Changing a nanobody's loops against a putative MerR family transcriptional regulator

The surface this nanobody covers on its target, a putative MerR family transcriptional regulator, has two adjoining parts. One is the arginine-rich end of a helix and the loop after it, and the other is a helical patch rich in leucine and alanine.

Target sequence: MANRDGAGRRLYAISVVAELVGTGQQNIRLYERRGLLTPERTDGGTRQYSESDLAVLRRIAELLDEGLNLAGVAKVLELEMDNARLRRQLQRARGRGASPGDGGSPQDSARAGHNDGDRPAEPTSEDVGT

Starting nanobody: QVQLQESGGGLVQPGGSLRLSCAASGSTSFITQMGWYRQAPGKQRELVAAINMFGNTKYADSVKGRFTISRDNAKNTVYLQMNSLKPEDTAVYYCTAVDVLEDFLYWGQGTQVTVSS

Co-folded model of the target and the binder:
């Protein structure tokens, strides 16, 4: 069962994400204990999973299917995150070296130095039929 | 093995602020989550806040909006900014780290936080 918060962001129950990913609910809770997921909780303590949580779960499932153990999965996820960050830094550096009229966003450079807690939420545009 | 060193505890008046720090050293390559638990006298340890390797955070309901967890990956250090402190926040605060290779939760020695008039 998918729900939405007050900002319209789609949130999923554990049973829904388990079915969507093809992964048992016990395994999803294991991934949380191992630090690979941090789902939101309702006031009653019920886990709610975002679109970004679903993307992480899908990636975990893919990497496990390729033969990694969870420690290996954690390392690949860390490296993929680092790679994405470095690619964004490179794009900003290329944008600063381009002509002033190049369509680069001025605020990209203004976000340098923010801590991890400033990451924007994932887009809600993905269509998830349940 | 992982060693966790907490600092920043102390005595503060209600409404005040403290910032806790915890540095991890040793075999830290497979730590996926760091966080804070607390234990008041006669009570069980409870989760206060955690932050995973992606920067996703988790807070106990009783501290949500008042406490902020953050990390500095270059220093393997996690911080807990505690604002609007209340007497019920009085406890020993323990740094924790989840090691995905060992399937193990490491604990620091604890630092005392006391909120009193």
């Amino acid at each position: 069962m998918a729900n939405r918060d007050g900002a319209g962001r789609r949130l999923y129950a554990i049973s829904v994400v388990a079915e969507l990913v093809g992964t048992g609910q016990q395994n999803i809770r294991l991934y949380e204990r191992r630090g690979l997921l941090t789902p939101e909780r309702t006031d009653g303590g019920t886990r709610q999973y975002s679109e970004s949580d679903l993307a992480v779960l899908r990636r975990i499932a893919e990497l496990l299917d390729e033969g990694l153990n969870l420690a290996g999965v954690a390392k690949v996820l860390e490296l993929e995150m680092d790679n994405a960050r470095l690619r964004r830094q490179l794009q900003r550096a290329r944008g600063r070296g381009a002509s002033p009229g190049d369509g680069g966003s001025p605020q990209d450079s203004a976000r340098a130095g923010h801590n991890d807690g400033d990451r924007p939420a994932e887009p809600t545009s993905e269509d998830v039929g349940t | 093995q992982v060693q966790l060193q907490e600092s920043g505890g102390g005595l503060v008046q209600p409404g005040g602020s403290l910032r806790l720090s915890c540095a991890a050293s040793g075999s830290t390559s497979f730590i996926t989550q760091m966080g804070w638990y607390r234990q008041a006298p006669g009570k069980q340890r409870e989760l206060v806040a955690a932050i995973n390797m992606f920067g996703n955070t988790k807070y106990a309901d009783s501290v949500k909006g008042r406490f902020t967890i953050s990390r500095d990956n270059a220093k393997n250090t996690v911080y807990l900014q505690m604002n609007s402190l209340k007497p019920e926040d009085t406890a020993v605060y323990y740094c924790t780290a989840v090691d995905v290779l060992e399937d193990f939760l490491y604990w620091g020695q604890g630092t005392q936080v006391t909120v009193s008039s």

All structures and shifts in binding here come from computation, with nothing measured. Numbering is sequential along each chain, not by an antibody scheme. Each mutant is made from the baseline, the best design so far, and compared with it.

1. T32Y+G55T presumably makes the binder far inferior to the baseline at binding the target. T32 in CDR1 hydrogen-bonds to the backbone of target R34 and rests on target G35, while G55 in CDR2 has no steady contact. The mutant cannot be placed reliably. Tyrosine may be too large for that close approach, but either change could be responsible.

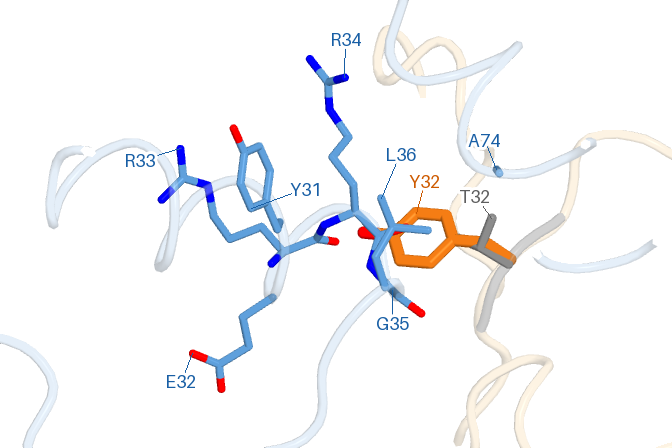
T32Y near target R34 and G35, with the old side chain gray, the new one orange and target residues blue. Here and below, any dashes link polar atoms that lie close in one sampled model; the text goes by what most predictions agree on, which may be fewer bonds.

2. According to the prediction, F54Y makes the binder much worse at holding the target. F54 in CDR2 lies against target L36 and L77, and with tyrosine no convincing complex emerges. The added hydroxyl is probably costly to bury among leucine side chains that cannot hydrogen-bond to it.

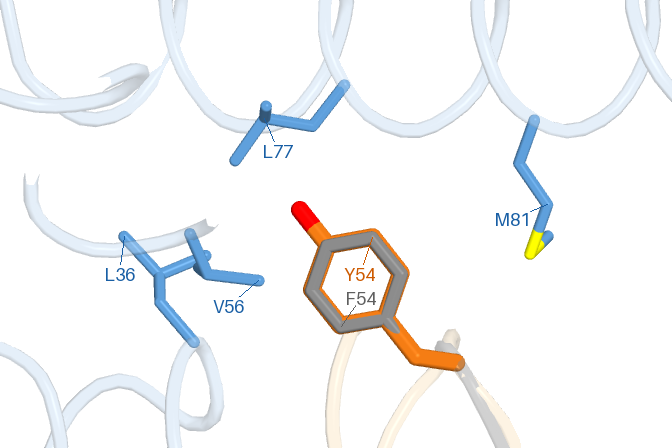
F54Y with target L36, V56, L77 and M81.

3. Swapped into the baseline, T57S leaves predicted binding about the same, and is not kept. Both side chains only graze target T38 from CDR2, so threonine's methyl group seems dispensable. The binder shifts and its K58 moves away from the like-charged target R41, with no evident benefit.

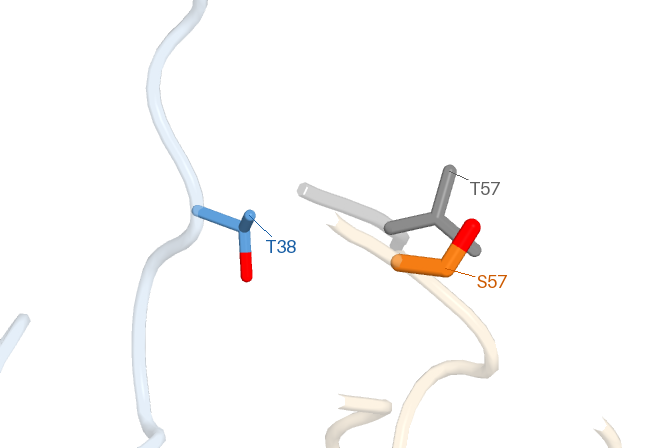
T57S beside target T38.

4. Once V98A is in the sequence, affinity is expected to be far lower. V98 in CDR3 leans on target R34, and the alanine version finds no dependable pose. Arginine has a nonpolar stalk below its charged tip, which alanine may be too short to cover.

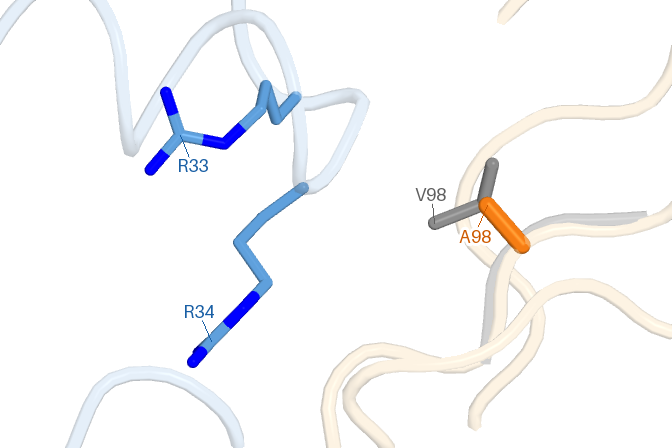
V98A with target R33 and R34.

5. For binding the target, N52Y is predicted to be far inferior to the baseline. N52 in CDR2 hydrogen-bonds to target T38 and the backbone of target G35. No trustworthy placement remains with tyrosine, whose ring likely cannot fit where a short polar group meets the loop.

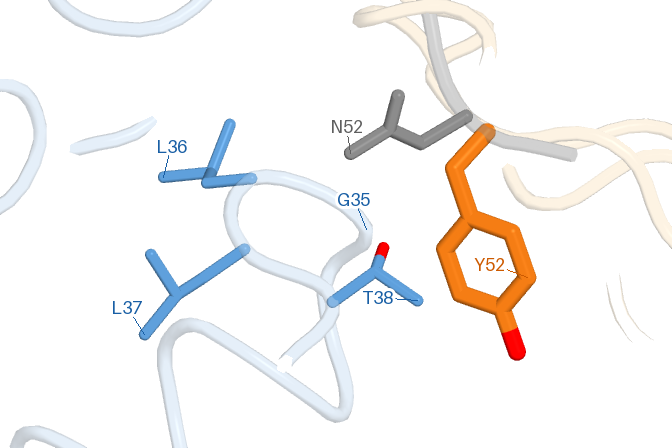
N52Y beside target G35, L36, L37 and T38.

6. The prediction has N52P holding the target much less well, with no settled pose. Proline's side chain can make neither of asparagine's hydrogen bonds to the target loop, and its ring may also distort CDR2.

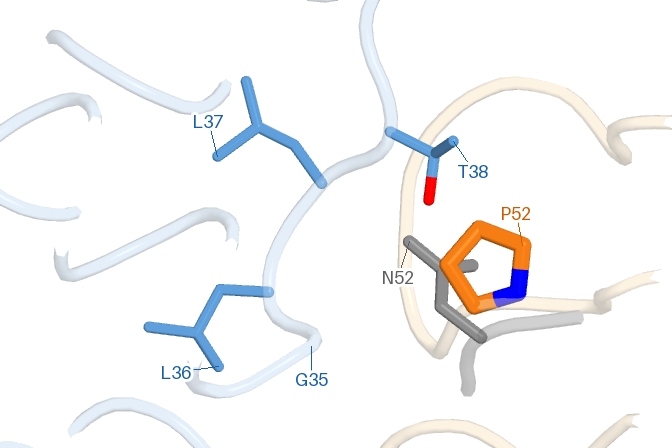
N52P beside target G35 through T38.

7. Put into the baseline, F54L+D103Y hardly alters computed binding, and is not carried forward. The binder does dock differently. Position 54 leaves target L36 and L77 and just brushes target E66. In CDR3, D103 had a salt bridge to target R34, whereas Y103 lies against target V56, R59, L77, E80 and M81, hydrogen-bonding to E80 and, through its backbone, to target S52. The new contacts may offset the lost ones, so this does not show that leucine works in the original pose.

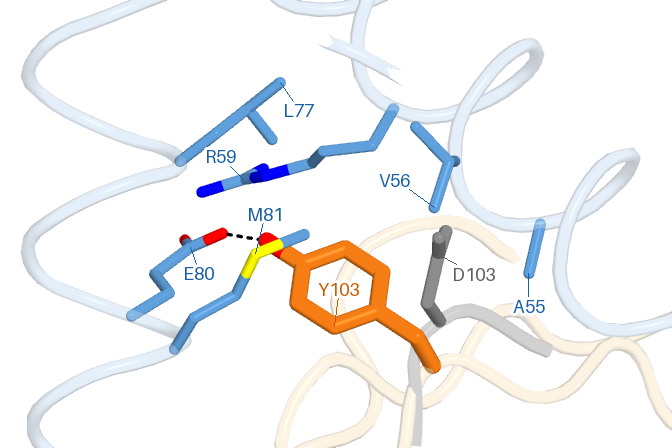
D103Y among target V56, R59, L77, E80 and M81, with the old binder laid onto the new pose.

8. With G55V in place, predicted affinity is much lower. G55 has no lasting target contact and the mutant has no reliable pose, so contacts do not explain the loss. The CDR2 turn may need a backbone shape that is easy for glycine and hard for a beta-branched residue, one that forks next to the backbone.

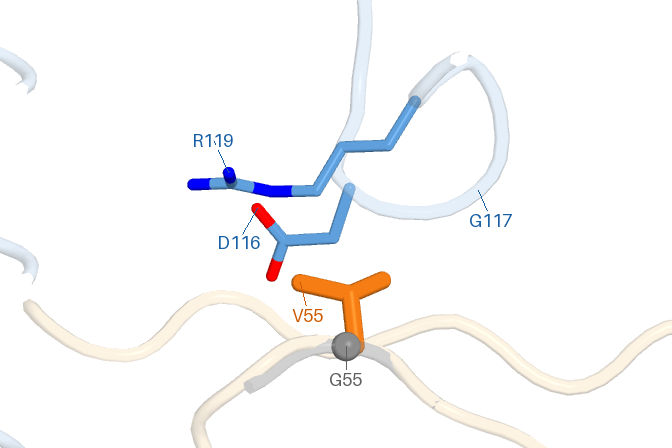
G55V with target D116, G117 and R119.

9. L101T presumably leaves the binder far behind the baseline in binding the target. L101 in CDR3 touches target A71, and with threonine the placement becomes uncertain. A shorter, beta-branched side chain might miss that alanine or change the loop's shape.

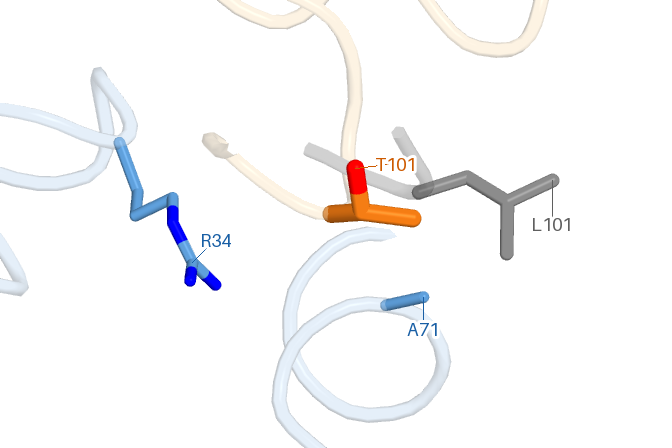
L101T near target R34 and A71.

10. By the prediction, V100A greatly weakens the binder's hold. V100 in CDR3 nestles among target R34, L70 and A71, joining the two parts of the site. Alanine yields no clear binding mode, probably because it leaves that nonpolar space underfilled.

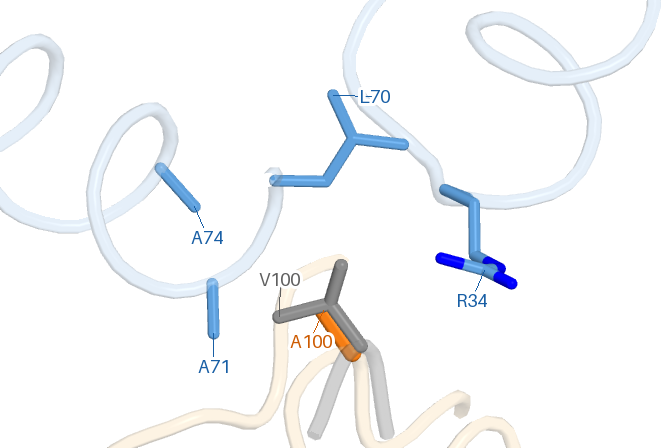
V100A among target R34, L70, A71 and A74.

11. Introduced into the baseline, D103P boosts modelled binding, and is kept. Aspartate's packing and salt bridge with target R34 give way to a glancing touch from proline. As the binder shifts, its V100 trades packing against R34 for a backbone hydrogen bond to it, and also reaches target A74. Proline may hold CDR3 in a shape worth more than the salt bridge.

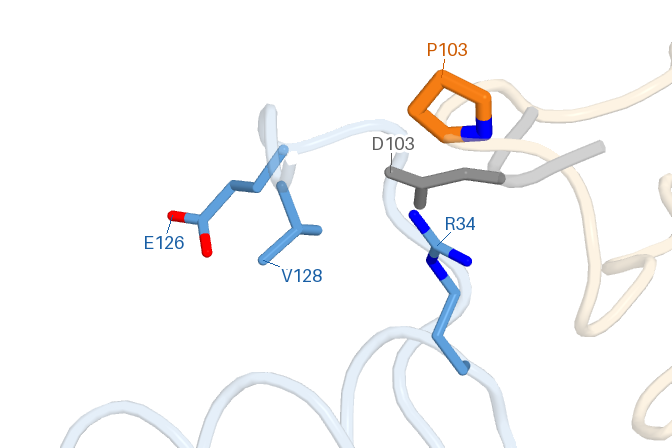
D103P with target R34, E126 and V128.

12. Once G55N+Y59R is added, affinity is expected to be about unchanged, so the baseline stays. The pose shifts, but neither CDR2 position contacts the target consistently before or after. Asparagine adopts glycine-like backbone angles more readily than valine or threonine, which could explain why it is tolerated in this pair.

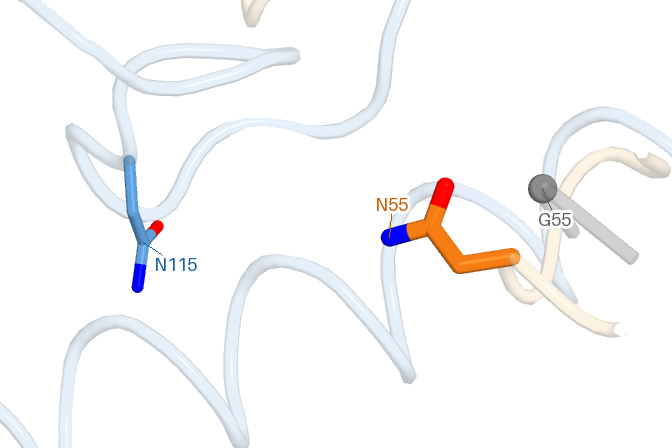
G55N with target N115.

13. In predicted binding, F54N is far inferior to the baseline. F54 by now sits against target L36, V56, L77 and M81, and asparagine gives no credible complex. As with tyrosine, a polar group seems ill suited to this greasy patch, and here the ring's bulk is lost too.

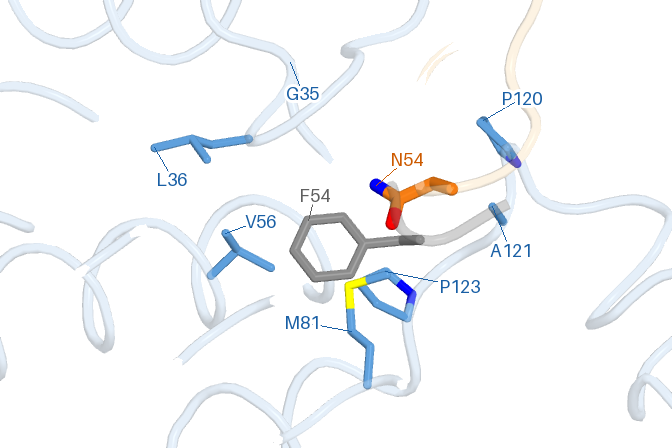
F54N with target G35, L36, V56 and M81.

14. According to the prediction, V100D makes the binder far worse at gripping the target. Besides its backbone bond to target R34, V100 contacts target L36, L70, A71 and A74. The aspartate version cannot be positioned with confidence, likely because it would bury a charge among nonpolar side chains.

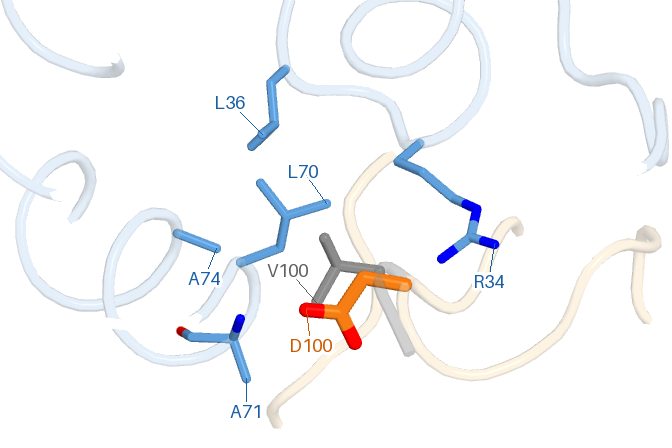
V100D among target R34, L36, L70, A71 and A74.

15. Swapped into the baseline, V98R+L101V impairs predicted binding, and is dropped. V98 had packed against target R34, and L101 against target A71. In the shifted pose, R98 hydrogen-bonds to the backbone of target R33, and the backbone of V101 bonds to target R34. These bonds apparently do not repay the lost packing, though the two changes cannot be separated.

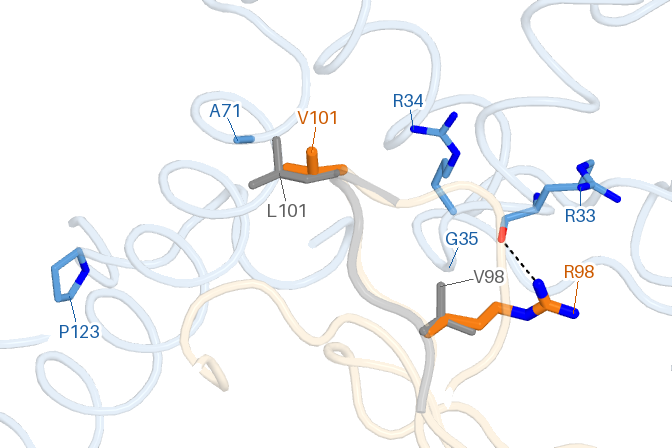
V98R+L101V with target R33, R34, G35 and A71.

16. With N52D+K58R in the sequence, computed affinity is higher, and both changes join D103P in the baseline. The pose shifts, and D52 keeps the hydrogen bond to target T38 while also packing against it. Further along CDR2, K58 simply sat near the like-charged target R41. R58 is still near that charge, but now lies against R41 and forms a salt bridge with target E32. Arginine's flat tip can stack on another arginine, which may help, but neither change is tested alone.

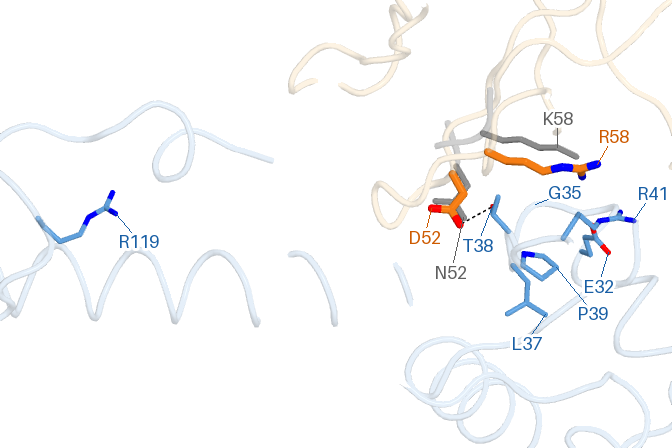
N52D+K58R with target E32, G35, T38 and R41.

17. In terms of binding the target, L101Q presumably makes the binder superior to the baseline, and it is kept. Glutamine touches target A71 as leucine did, while the pose shifts and the binder's framework K75 loses a salt bridge with target D82. These contacts do not explain the gain. Given the results with threonine and valine, length and an unbranched base may matter more here than hydrophobicity.

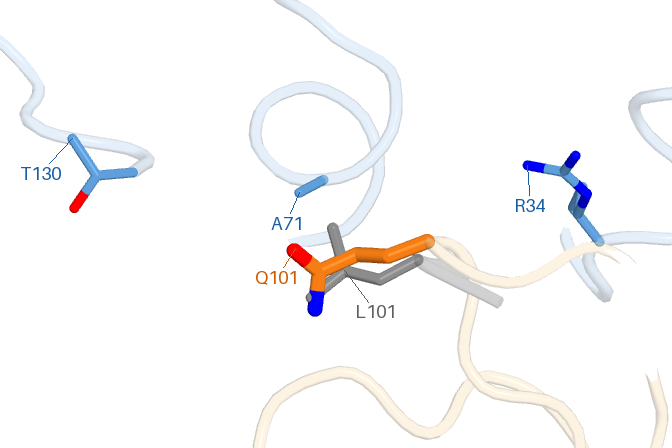
L101Q near target R34 and A71.

The best design overall is N52D+K58R+L101Q+D103P. It is predicted to bind far better than the starting nanobody, and its interface is modelled with confidence.

Final sequence: QVQLQESGGGLVQPGGSLRLSCAASGSTSFITQMGWYRQAPGKQRELVAAIDMFGNTRYADSVKGRFTISRDNAKNTVYLQMNSLKPEDTAVYYCTAVDVQEPFLYWGQGTQVTVSS

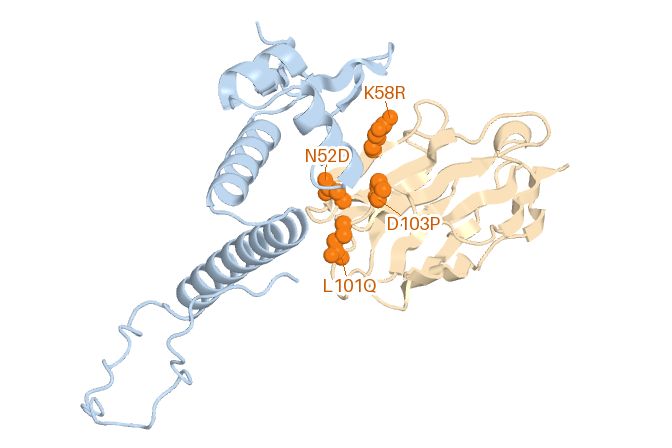
The whole final complex, with the target pale blue, the binder pale orange and the side chains that differ from the start as orange spheres.

For this target, the predictions favor nonpolar side chains on the helical patch: the binder's F54 against target V56, L77 and M81, and its V100 against target L36, L70, A71 and A74. Binder V98 adds packing against target R34. The binder's F30 and M53 also cover the patch, though neither is varied here.

Along the helix end and loop, the favored design makes close hydrogen bonds. Binder T32 and the backbones of V100 and E102 engage target R34, and a short polar residue at binder position 52 engages target T38. Aspartate there is favored together with arginine at 58, which ends up against target R41, although its salt bridge to target E32 is absent from the final model. In CDR3, the predictions prefer glutamine to leucine at 101 and proline to aspartate at 103.

On the binder, they argue against polar groups at 54, alanine at 98 or 100, a negative charge at 100, bulk or proline at 52, and beta-branched side chains at 55 or 101.